# Stepwise mutation of a nanobody against OmpA

The target is cell envelope biogenesis protein OmpA from Hymenobacteraceae.

Target sequence (possibly a single domain): MKFNFFKASLSLVLCSSLMASCVSSKKYEDLQASKEALEREQAASKQKVDELSTSLKDREQKLAEMERAMNEQQKILDNLKNEVNSALQGFNQGDLSVSVKDGKVYVSMSDKLLFATGSTKVNTGGQKAINQLVDVLKKNQEVGVMVEGHTDDVSVAGGMKYMSDNWDLSVLRATEITRMMTQKGLSPDRVTPAGRSYYMPVDTGRTPEAKAKNRRTEIILTPDFSEVYKIIGLQS

Starting nanobody, numbered sequentially along the chain: QLQLVESGGGLVQAGGSMRLSCAASGSIFLSKMGWHRQAPGKQRELVAAIIGSLTKYDDSVKGRFTISRDNTKNTVYLQMNSLKVEDTAVYYCARTRKGVPKLIYWGQGTQVTVSS

Predicted structure:
Amino acid sequence: MKFNFFKASLSLVLCSSLMASCVSSKKYEDLQASKEALEREQAASKQKVDELSTSLKDREQKLAEMERAMNEQQKILDNLKNEVNSALQGFNQGDLSVSVKDGKVYVSMSDKLLFATGSTKVNTGGQKAINQLVDVLKKNQEVGVMVEGHTDDVSVAGGMKYMSDNWDLSVLRATEITRMMTQKGLSPDRVTPAGRSYYMPVDTGRTPEAKAKNRRTEIILTPDFSEVYKIIGLQS
Amino acid sequence: QLQLVESGGGLVQAGGSMRLSCAASGSIFLSKMGWHRQAPGKQRELVAAIIGSLTKYDDSVKGRFTISRDNTKNTVYLQMNSLKVEDTAVYYCARTRKGVPKLIYWGQGTQVTVSS
């Protein structure tokens, strides 16, 4: 009889030890699963950090390339302006000026410099200015040229064939300058004559001095910047 | 008249260096200039390009080749270092002209041969 109680007691101790081992083994398995979940989360977070770091580097490179392109564009404009200024130093600032605006070099020449009084014929001073400018443009073959005529608001005198108004006058004067430039060796495929009439004044005053400022020809020099942006992979 | 004349090619041992020159008959200041190469039985491929101070290289030559320019001499250079047998080709100078369509002007080419 007492042997059966001893066997039952031994079986309970064995079960209790096995249950304690099962609980300890289950706790270990839960901890291992928690560890593995944290390791996966850490790996995913690290991968995300690496992806963001790479994206940040790529964006920083693009910004540096953009800045380099903008700086190169400005250098091109400044060098062209300086060559034009050097070639045209002998002219009064009231008669001729050079400026940079909107990615272009503007050479503004007064009608007084270019034309004899009351004439569309280019005078000796105008011929000299155009010759010196053409010499620069022949050295810089990648520069487009627009010759843009401007008038004051005074109506065109009647009796001239093929000239009805300031539109015609401005285009005709631009054409005369264009013809002279090509005769002096500027390639015709690089130059475009245009007229603005009186609608683009530089001085809106009504004085003779304001009108004289408005009577001008603007020679607009446009470098080709498309290849600057293509070489660094920037596109519009 | 736009003319491009290459010089400086020849025979060089692998690991060696060579400098190519391209003299232009007019100003290159605003032009996109480049070097292309054509290996036997292959198509002409871009090696390097320059406009102003901006440069671009084919991946196969990055770190080994350097394109540069001298605007006062209207000359473009290609410095080729750590030359490999696979760099053996005829090297052409190229100039891109603004236009519609854009034109590419080519030199006559200079042979570069890299011996093992």
């Amino acid at each position: 009889m007492k042997f059966n109680f001893f066997k039952a007691s031994l079986s309970l101790v064995l079960c209790s030890s096995l249950m304690a081992s099962c609980v300890s083994s289950k706790k270990y398995e839960d901890l291992q699963a928690s560890k593995e979940a944290l390791e996966r989360e850490q790996a995913a977070s690290k991968q995300k950090v690496d992806e963001l770091s790479t994206s940040l580097k790529d964006r920083e490179q693009k910004l540096a390339e953009m800045e380099r392109a903008m700086n190169e564009q400005q250098k091109i404009l400044d060098n062209l302006k300086n060559e034009v200024n050097s070639a045209l130093q002998g002219f009064n600032q009231g008669d001729l000026s050079v400026s940079v605006k909107d990615g272009k070099v503007y050479v503004s020449m007064s009608d007084k410099l270019l034309f004899a009084t009351g004439s569309t014929k280019v005078n000796t001073g105008g011929q000299k200015a155009i010759n010196q400018l053409v010499d620069v443009l022949k050295k810089n073959q990648e520069v487009g040229v627009m010759v843009e005529g401007h008038t004051d608001d005074v109506s065109v005198a009647g009796g001239m064939k093929y000239m009805s108004d300031n539109w015609d006058l401005s285009v005709l004067r631009a054409t005369e300058i264009t013809r002279m430039m090509t005769q002096k060796g500027l390639s015709p495929d690089r130059v475009t004559p245009a007229g603005r009439s009186y609608y683009m004044p530089v001085d809106t005053g009504r004085t003779p001095e304001a009108k004289a400022k408005n009577r001008r020809t603007e020679i607009i020099l446009t470098p080709d910047f498309s290849e600057v942006y293509k070489i660094i992979g920037l596109q519009s | 008249q736009l003319q491009l004349v290459e010089s400086g090619g020849g025979l060089v041992q692998a690991g060696g260096s060579m400098r190519l020159s391209c003299a232009a008959s007019g100003s290159i200041f605003l032009s996109k200039m480049g070097w292309h190469r054509q290996a036997p039985g292959k198509q002409r491929e871009l090696v390097a390009a320059i406009i102003g101070s901006l440069t671009k290289y084919d991946d196969s030559v990055k770190g080994r080749f350097t394109i540069s320019r001298d605007n006062t001499k209207n000359t473009v250079y290609l410095q080729m270092n750590s030359l490999k047998v696979e760099d053996t080709a005829v090297y052409y100078c190229a100039r891109t002209r603004k236009g519609v369509p854009k034109l590419i002007y080519w030199g006559q080419g200079t042979q570069v041969t890299v011996s093992s």

All structures and binding outcomes here are computational estimates, and none has been measured.

## Step 1. Ile51Tyr + Leu54Gln

With Ile51Tyr + Leu54Gln in CDR2, the nanobody is predicted to bind worse than the starting design, which remains the reference. Both mutations put polar groups in place of aliphatic side chains, but neither design can be placed reliably on the target, so contacts cannot explain the loss.

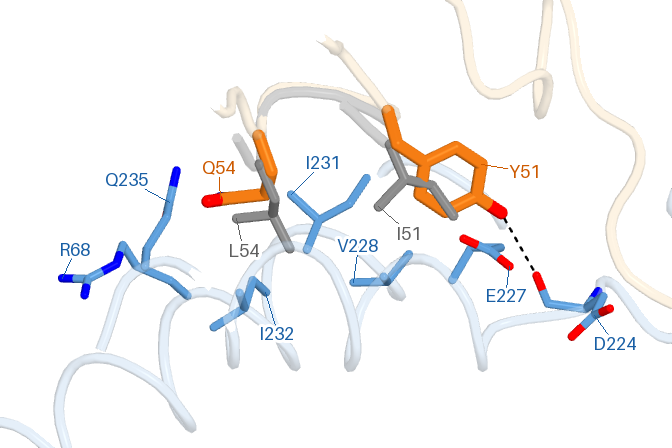
Ile51Tyr + Leu54Gln near target Arg68, Glu227, Val228 and Ile231, with old side chains gray, new ones orange and target residues blue. Here and below, any dashes link polar atoms that lie close in one sampled model; only those that persist from model to model count as bonds in the text.

## Step 2. Phe29Tyr + Lys98Arg + Lys102Asp

Phe29Tyr + Lys98Arg + Lys102Asp reduces predicted binding and is discarded. CDR1 gains a hydroxyl, and CDR3 a guanidinium group and a charge reversal. The binding geometry remains uncertain, and no single mutation can be blamed.

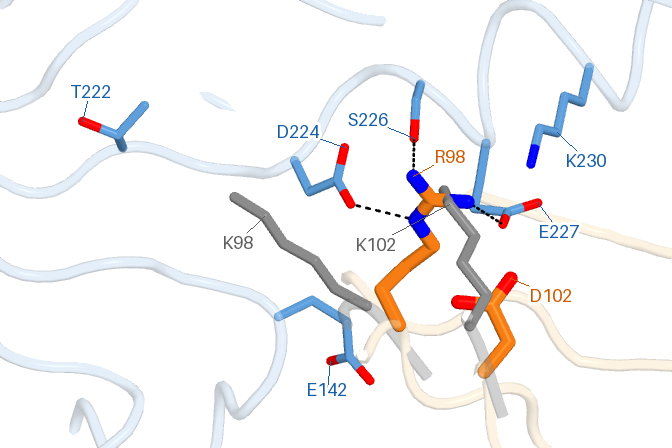
Lys98Arg + Lys102Asp near target Glu142, Asp224 and Glu227.

## Step 3. Ala49Ile + Ile51Arg + Thr96Lys

Ala49Ile + Ile51Arg + Thr96Lys is predicted to be harmful, and the reference stands. The set adds bulk and two positive charges, with no dependable model of what they touch.

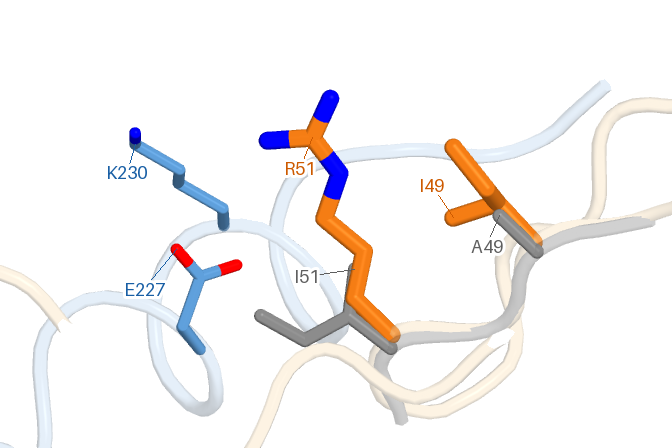
Ala49Ile + Ile51Arg near target Glu227 and Lys230, with the old binder superimposed on the new pose.

## Step 4. Lys102Arg

Lys102Arg leaves predicted binding essentially unchanged and is not kept. The CDR3 charge is preserved, and the nanobody's placement is still unresolved.

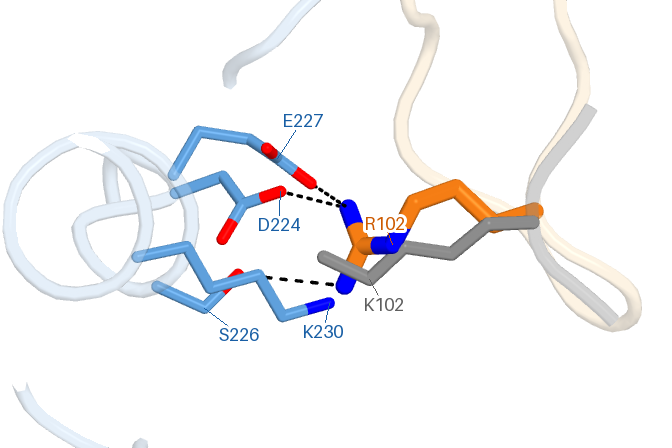
Lys102Arg near target Asp224, Ser226, Glu227 and Lys230.

## Step 5. Lys98Arg

With Lys98Arg alone, predicted affinity rises, and this variant becomes the reference. The complex now has a credible geometry, in which CDR3 Arg98 lies against target Glu142, Val143 and Gly144, where a loop enters a strand. Since the charge is conserved, arginine's broad, flat guanidinium group probably fits this surface better than lysine's amine. The loss in step 2 therefore seems to involve the accompanying mutations.

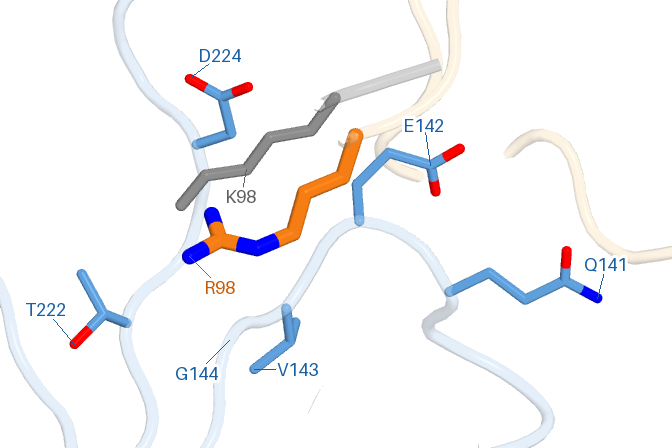
Lys98Arg with target Glu142, Val143, Gly144 and Thr222.

## Step 6. Phe29Tyr + Leu30Tyr + Ile51Leu

Phe29Tyr + Leu30Tyr + Ile51Leu improves predicted binding and is carried forward. In CDR1, Tyr30 keeps leucine's contacts with target Ile76 and Asn140 and extends to Leu80 and Glu142. It also hydrogen-bonds to target Asn79, Glu83 and the Leu80 backbone, which a leucine side chain cannot do.

Binder Tyr29 adds target Ile76 to the existing Asn79 contact, while binder Leu51 retains target Glu227 and Val228 but loses Ile231. Tyr30 is a plausible contributor, its ring and hydroxyl suiting a partly hydrophobic, partly polar helix face, although this step does not isolate it.

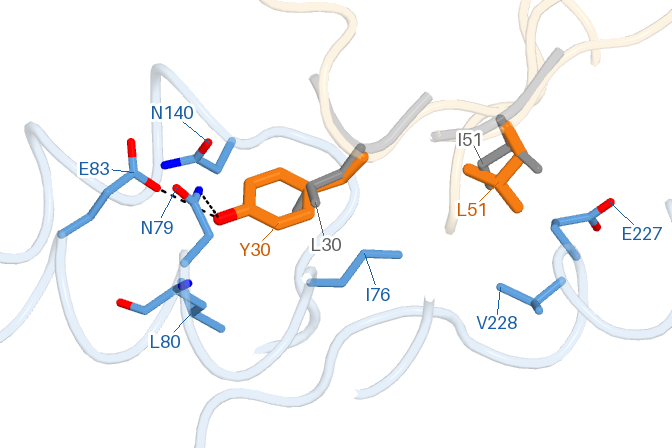
Leu30Tyr + Ile51Leu with target Ile76, Asn79, Leu80, Glu83 and Val228.

## Step 7. Ser31Ala + Ala49Trp

Ser31Ala + Ala49Trp is predicted to be helpful, and both join the reference. Binder residue 31 stays against target Glu142 without its hydroxyl, and residue 49 in CDR2 trades target Ile231 for Glu227. Other contacts shift: binder Tyr30 gains target Val143, binder Leu51 moves from target Glu227 and Val228 to Ile76, and binder Leu54 leaves target Ile231. The large indole may reseat CDR2, but the two mutations' effects cannot be separated.

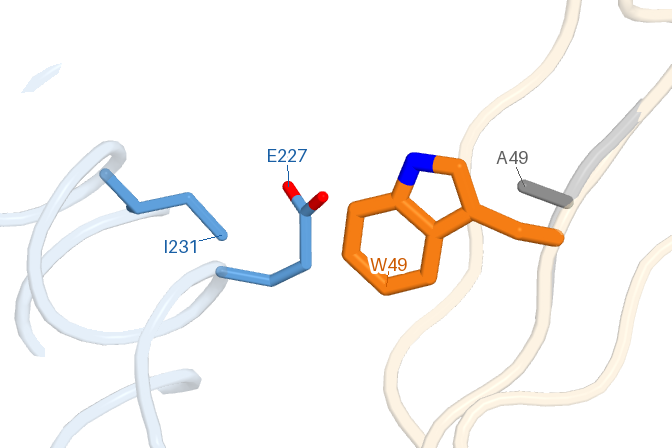
Ala49Trp with target Glu227 and Ile231.

## Step 8. Lys32Val + Arg97Leu

After Lys32Val + Arg97Leu, predicted affinity increases, and the pair is retained. Binder Val32 still touches target Glu227 but lacks lysine's salt bridge to it. Binder Arg97 had a hydrogen bond to target Ser187 and a salt bridge to Asp189, whereas Leu97 has no persistent partner.

In exchange, binder Tyr29, Tyr30 and Trp49 gain packing against target Ile76, Glu83 and Ile231, respectively. Exposed salt bridges often contribute little because of the cost of shedding water, so closer aromatic packing may outweigh their loss.

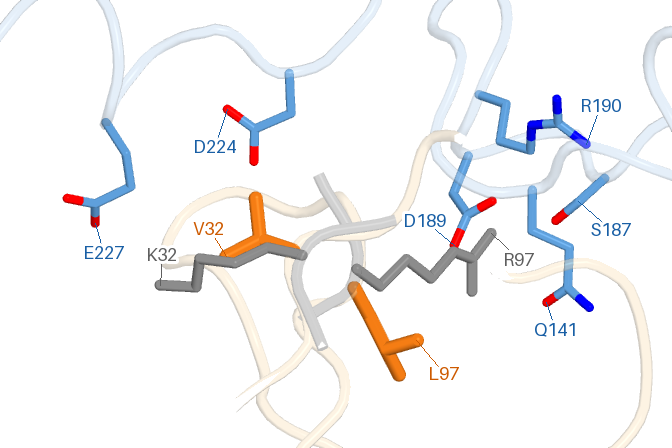
Lys32Val + Arg97Leu with target Ser187, Asp189 and Glu227.

## Step 9. Tyr29Lys

Tyr29Lys is predicted to be harmless but offers no gain, so the reference keeps tyrosine. A salt bridge to target Glu83 replaces the ring's contacts with Ile76 and Asn79. Binder Tyr30 also loses its hydrogen bond to target Asn79 and its packing against Glu83. The new charge pair appears roughly to offset these losses.

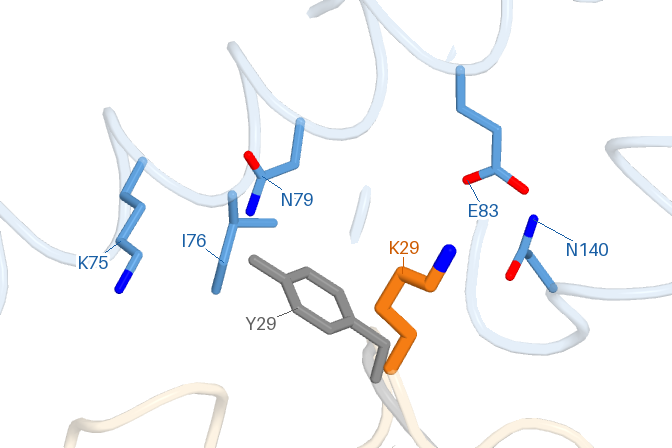
Tyr29Lys with target Ile76, Asn79 and Glu83.

## Step 10. Tyr30Ile

With Tyr30Ile, predicted affinity falls sharply, and the mutation is rejected. Isoleucine still meets target Ile76 and Asn140, but gives up Leu80, Glu83, Val143 and all of tyrosine's hydrogen bonds. Hydrophobicity alone seems insufficient here, consistent with the similarly limited contacts of the original leucine.

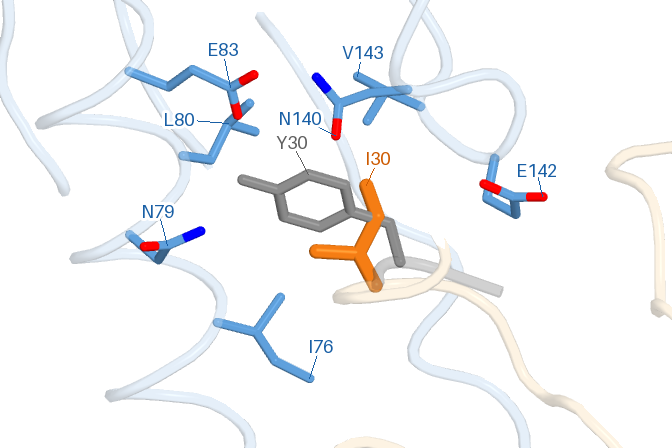
Tyr30Ile with target Ile76, Asn79, Leu80, Glu83 and Asn140.

## Step 11. Thr96Val + Gly99Arg + Pro101Val

The CDR3 variant Thr96Val + Gly99Arg + Pro101Val is predicted to bind far worse and is dropped. Binder residue 96 only grazes target Glu142 and Asp224 in either form, and residues 99 and 101 make no lasting contact before or after. The damage appears indirect: binder Arg98 loses packing against target Glu142 and Gly144, and binder Lys102 loses its salt bridge to target Asp224.

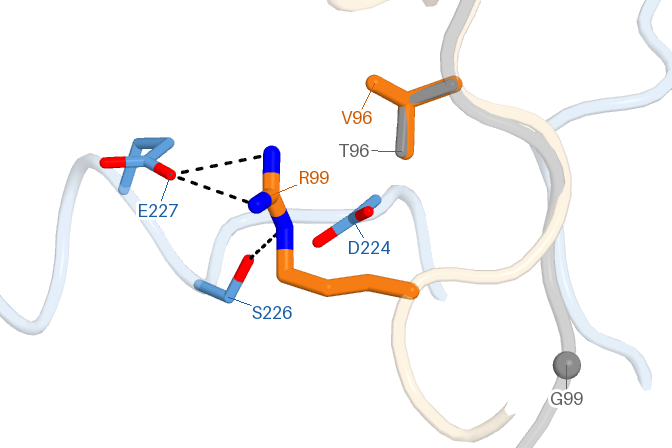
Thr96Val + Gly99Arg with target Asp224, Ser226 and Glu227, the old binder superimposed on the new pose.

## Step 12. Val32Trp

Val32Trp greatly reduces predicted binding, so valine stays. Tryptophan maintains contact with target Glu227 and adds a hydrogen bond to the Asp224 backbone, but binder Trp49 loses both target Glu227 and Ile231. The two indoles probably compete for room.

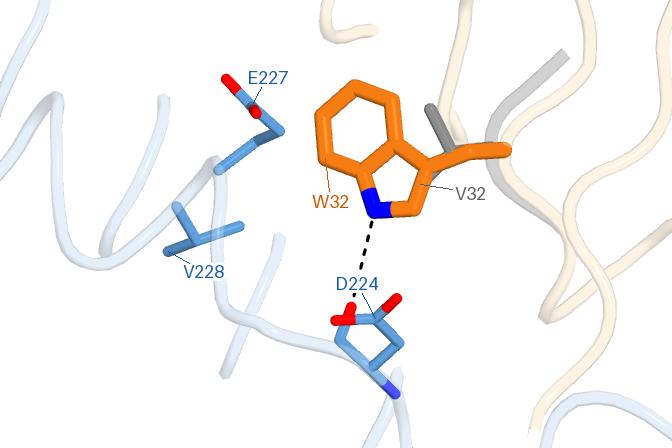
Val32Trp with target Asp224, Glu227 and Val228.

## Step 13. Tyr30Ala + Trp49Ala + Thr96Val

Tyr30Ala + Trp49Ala + Thr96Val is predicted to be very harmful and is not adopted. Binder Ala30 reaches only target Ile76, binder Ala49 has no stable contact, and binder Val96 brushes target Glu142 and Glu227. Binder Leu51 switches from target Ile76 to Val228, and binder Lys102 gains a salt bridge to target Glu227. Removing both aromatic rings is a likely cause, though Thr96Val may contribute.

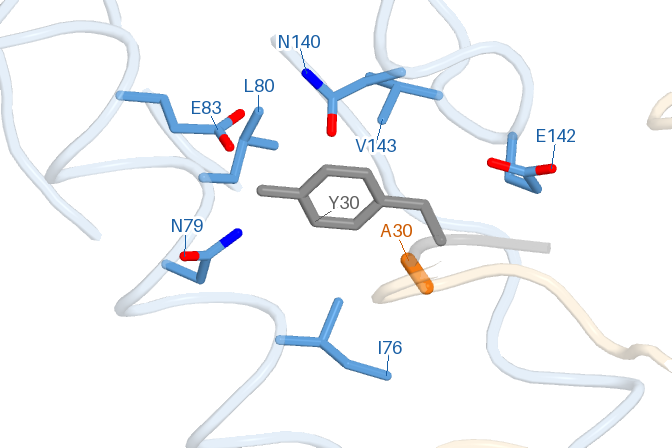
Tyr30Ala with target Ile76, Asn79, Leu80, Glu83 and Val143.

## Step 14. Gly52Lys

With Gly52Lys, predicted affinity decreases steeply, and the reference is unchanged. This CDR2 glycine lightly touches Glu72 on the target helix, whereas the lysine variant cannot be positioned reliably. Despite the potential for a charge pair, the site may lack room for a side chain or need glycine's backbone flexibility.

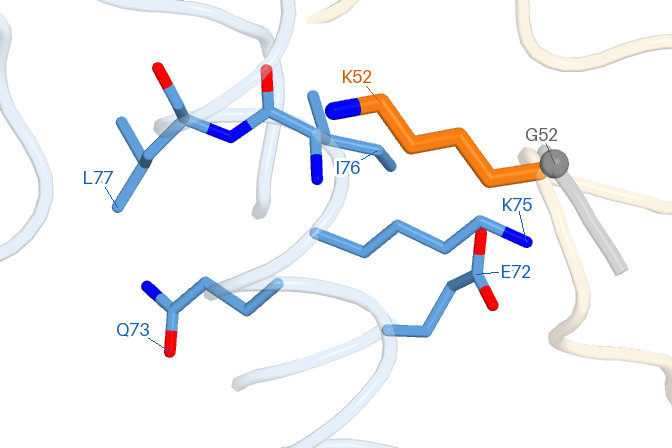
Gly52Lys with target Glu72, Lys75 and Ile76, the variant superimposed on the earlier design's pose.

## Step 15. Gly99Arg + Pro101Val

Gly99Arg + Pro101Val leaves predicted binding about the same and is not retained. Binder Arg99 now hydrogen-bonds to the target Gln141 backbone and pairs with Asp189, but lies against the like-charged Arg190. Binder Val101 has no regular partner. Binder Leu97 and Arg98 gain some packing, while Tyr29, Tyr30 and Arg98 lose packing against target Ile76, Glu83 and Glu142, respectively. These changes apparently cancel.

Step 11 differs only by Thr96Val, which implicates that mutation in its large loss. Threonine's hydroxyl may help organize CDR3.

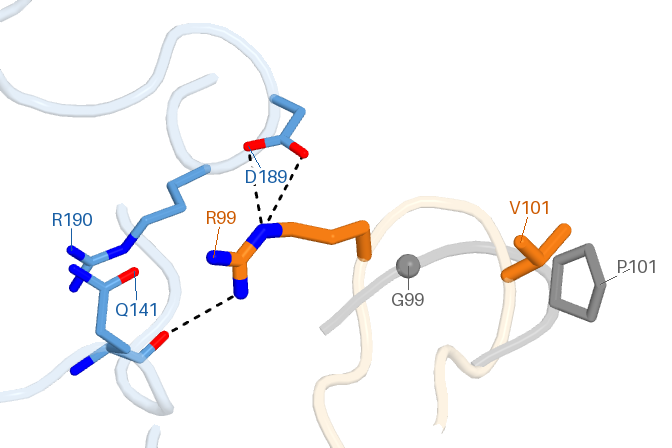
Gly99Arg + Pro101Val with target Gln141, Asp189 and Arg190.

## Step 16. Thr96Val + Gly99Arg

Thr96Val + Gly99Arg is predicted to bind worse and is set aside. Binder Val96 remains marginal to the interface, Arg99 settles against target Asp224 and Ser226, and binder Arg98 gains a salt bridge to target Asp189. However, the same Arg98 packing and Lys102 salt bridge disappear as in step 11, supporting an indirect role for Thr96.

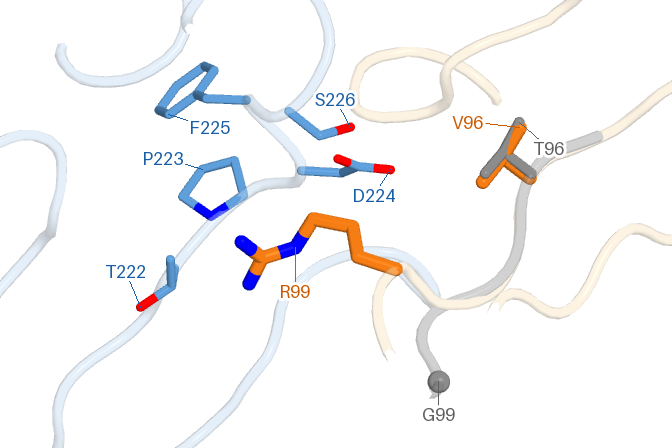
Thr96Val + Gly99Arg with target Thr222, Asp224 and Ser226, the old binder superimposed on the new pose.

## Final design and target preferences

The best design is the reference from step 8, carrying Phe29Tyr + Leu30Tyr + Ser31Ala + Lys32Val + Ala49Trp + Ile51Leu + Arg97Leu + Lys98Arg. It has a confidently modelled interface and is predicted to bind far better than the start.

Final sequence: QLQLVESGGGLVQAGGSMRLSCAASGSIYYAVMGWHRQAPGKQRELVAWILGSLTKYDDSVKGRFTISRDNTKNTVYLQMNSLKVEDTAVYYCARTLRGVPKLIYWGQGTQVTVSS

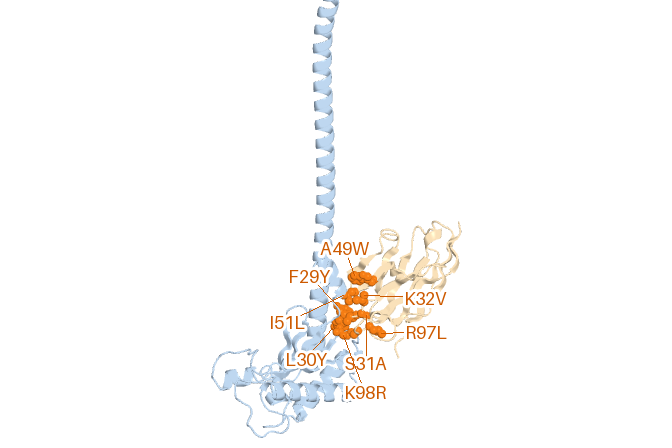
The final complex, with the target pale blue, the binder pale orange and side chains differing from the start as orange spheres.

Along the target helix, the predictions favor tyrosine at binder position 30, with its ring among target Ile76, Leu80 and Val143 and hydrogen bonds to Asn79 and Glu83. Position 29 accepts tyrosine or lysine. CDR2 follows the same helix: Leu51 meets target Ile76, Ser53 and Leu54 engage target Glu72, and Lys56 pairs with target Glu65, although these contributions are not tested individually.

At target Glu227 and Ile231, the favored arrangement is binder Trp49 with a compact residue such as valine at position 32. The acidic target loops are matched by basic CDR3 residues: Arg98 lies along target residues 142–144 and hydrogen-bonds to the Glu142 and Thr222 backbones, while binder Arg95 and Lys102 pair with target Glu142 and Asp224, respectively.

The predictions disfavor aliphatic replacements for binder Tyr30, tryptophan at 32, lysine at 52 and, in the combinations tried, valine at 96. Additional salt bridges bring no predicted benefit here when they come at the expense of existing packing.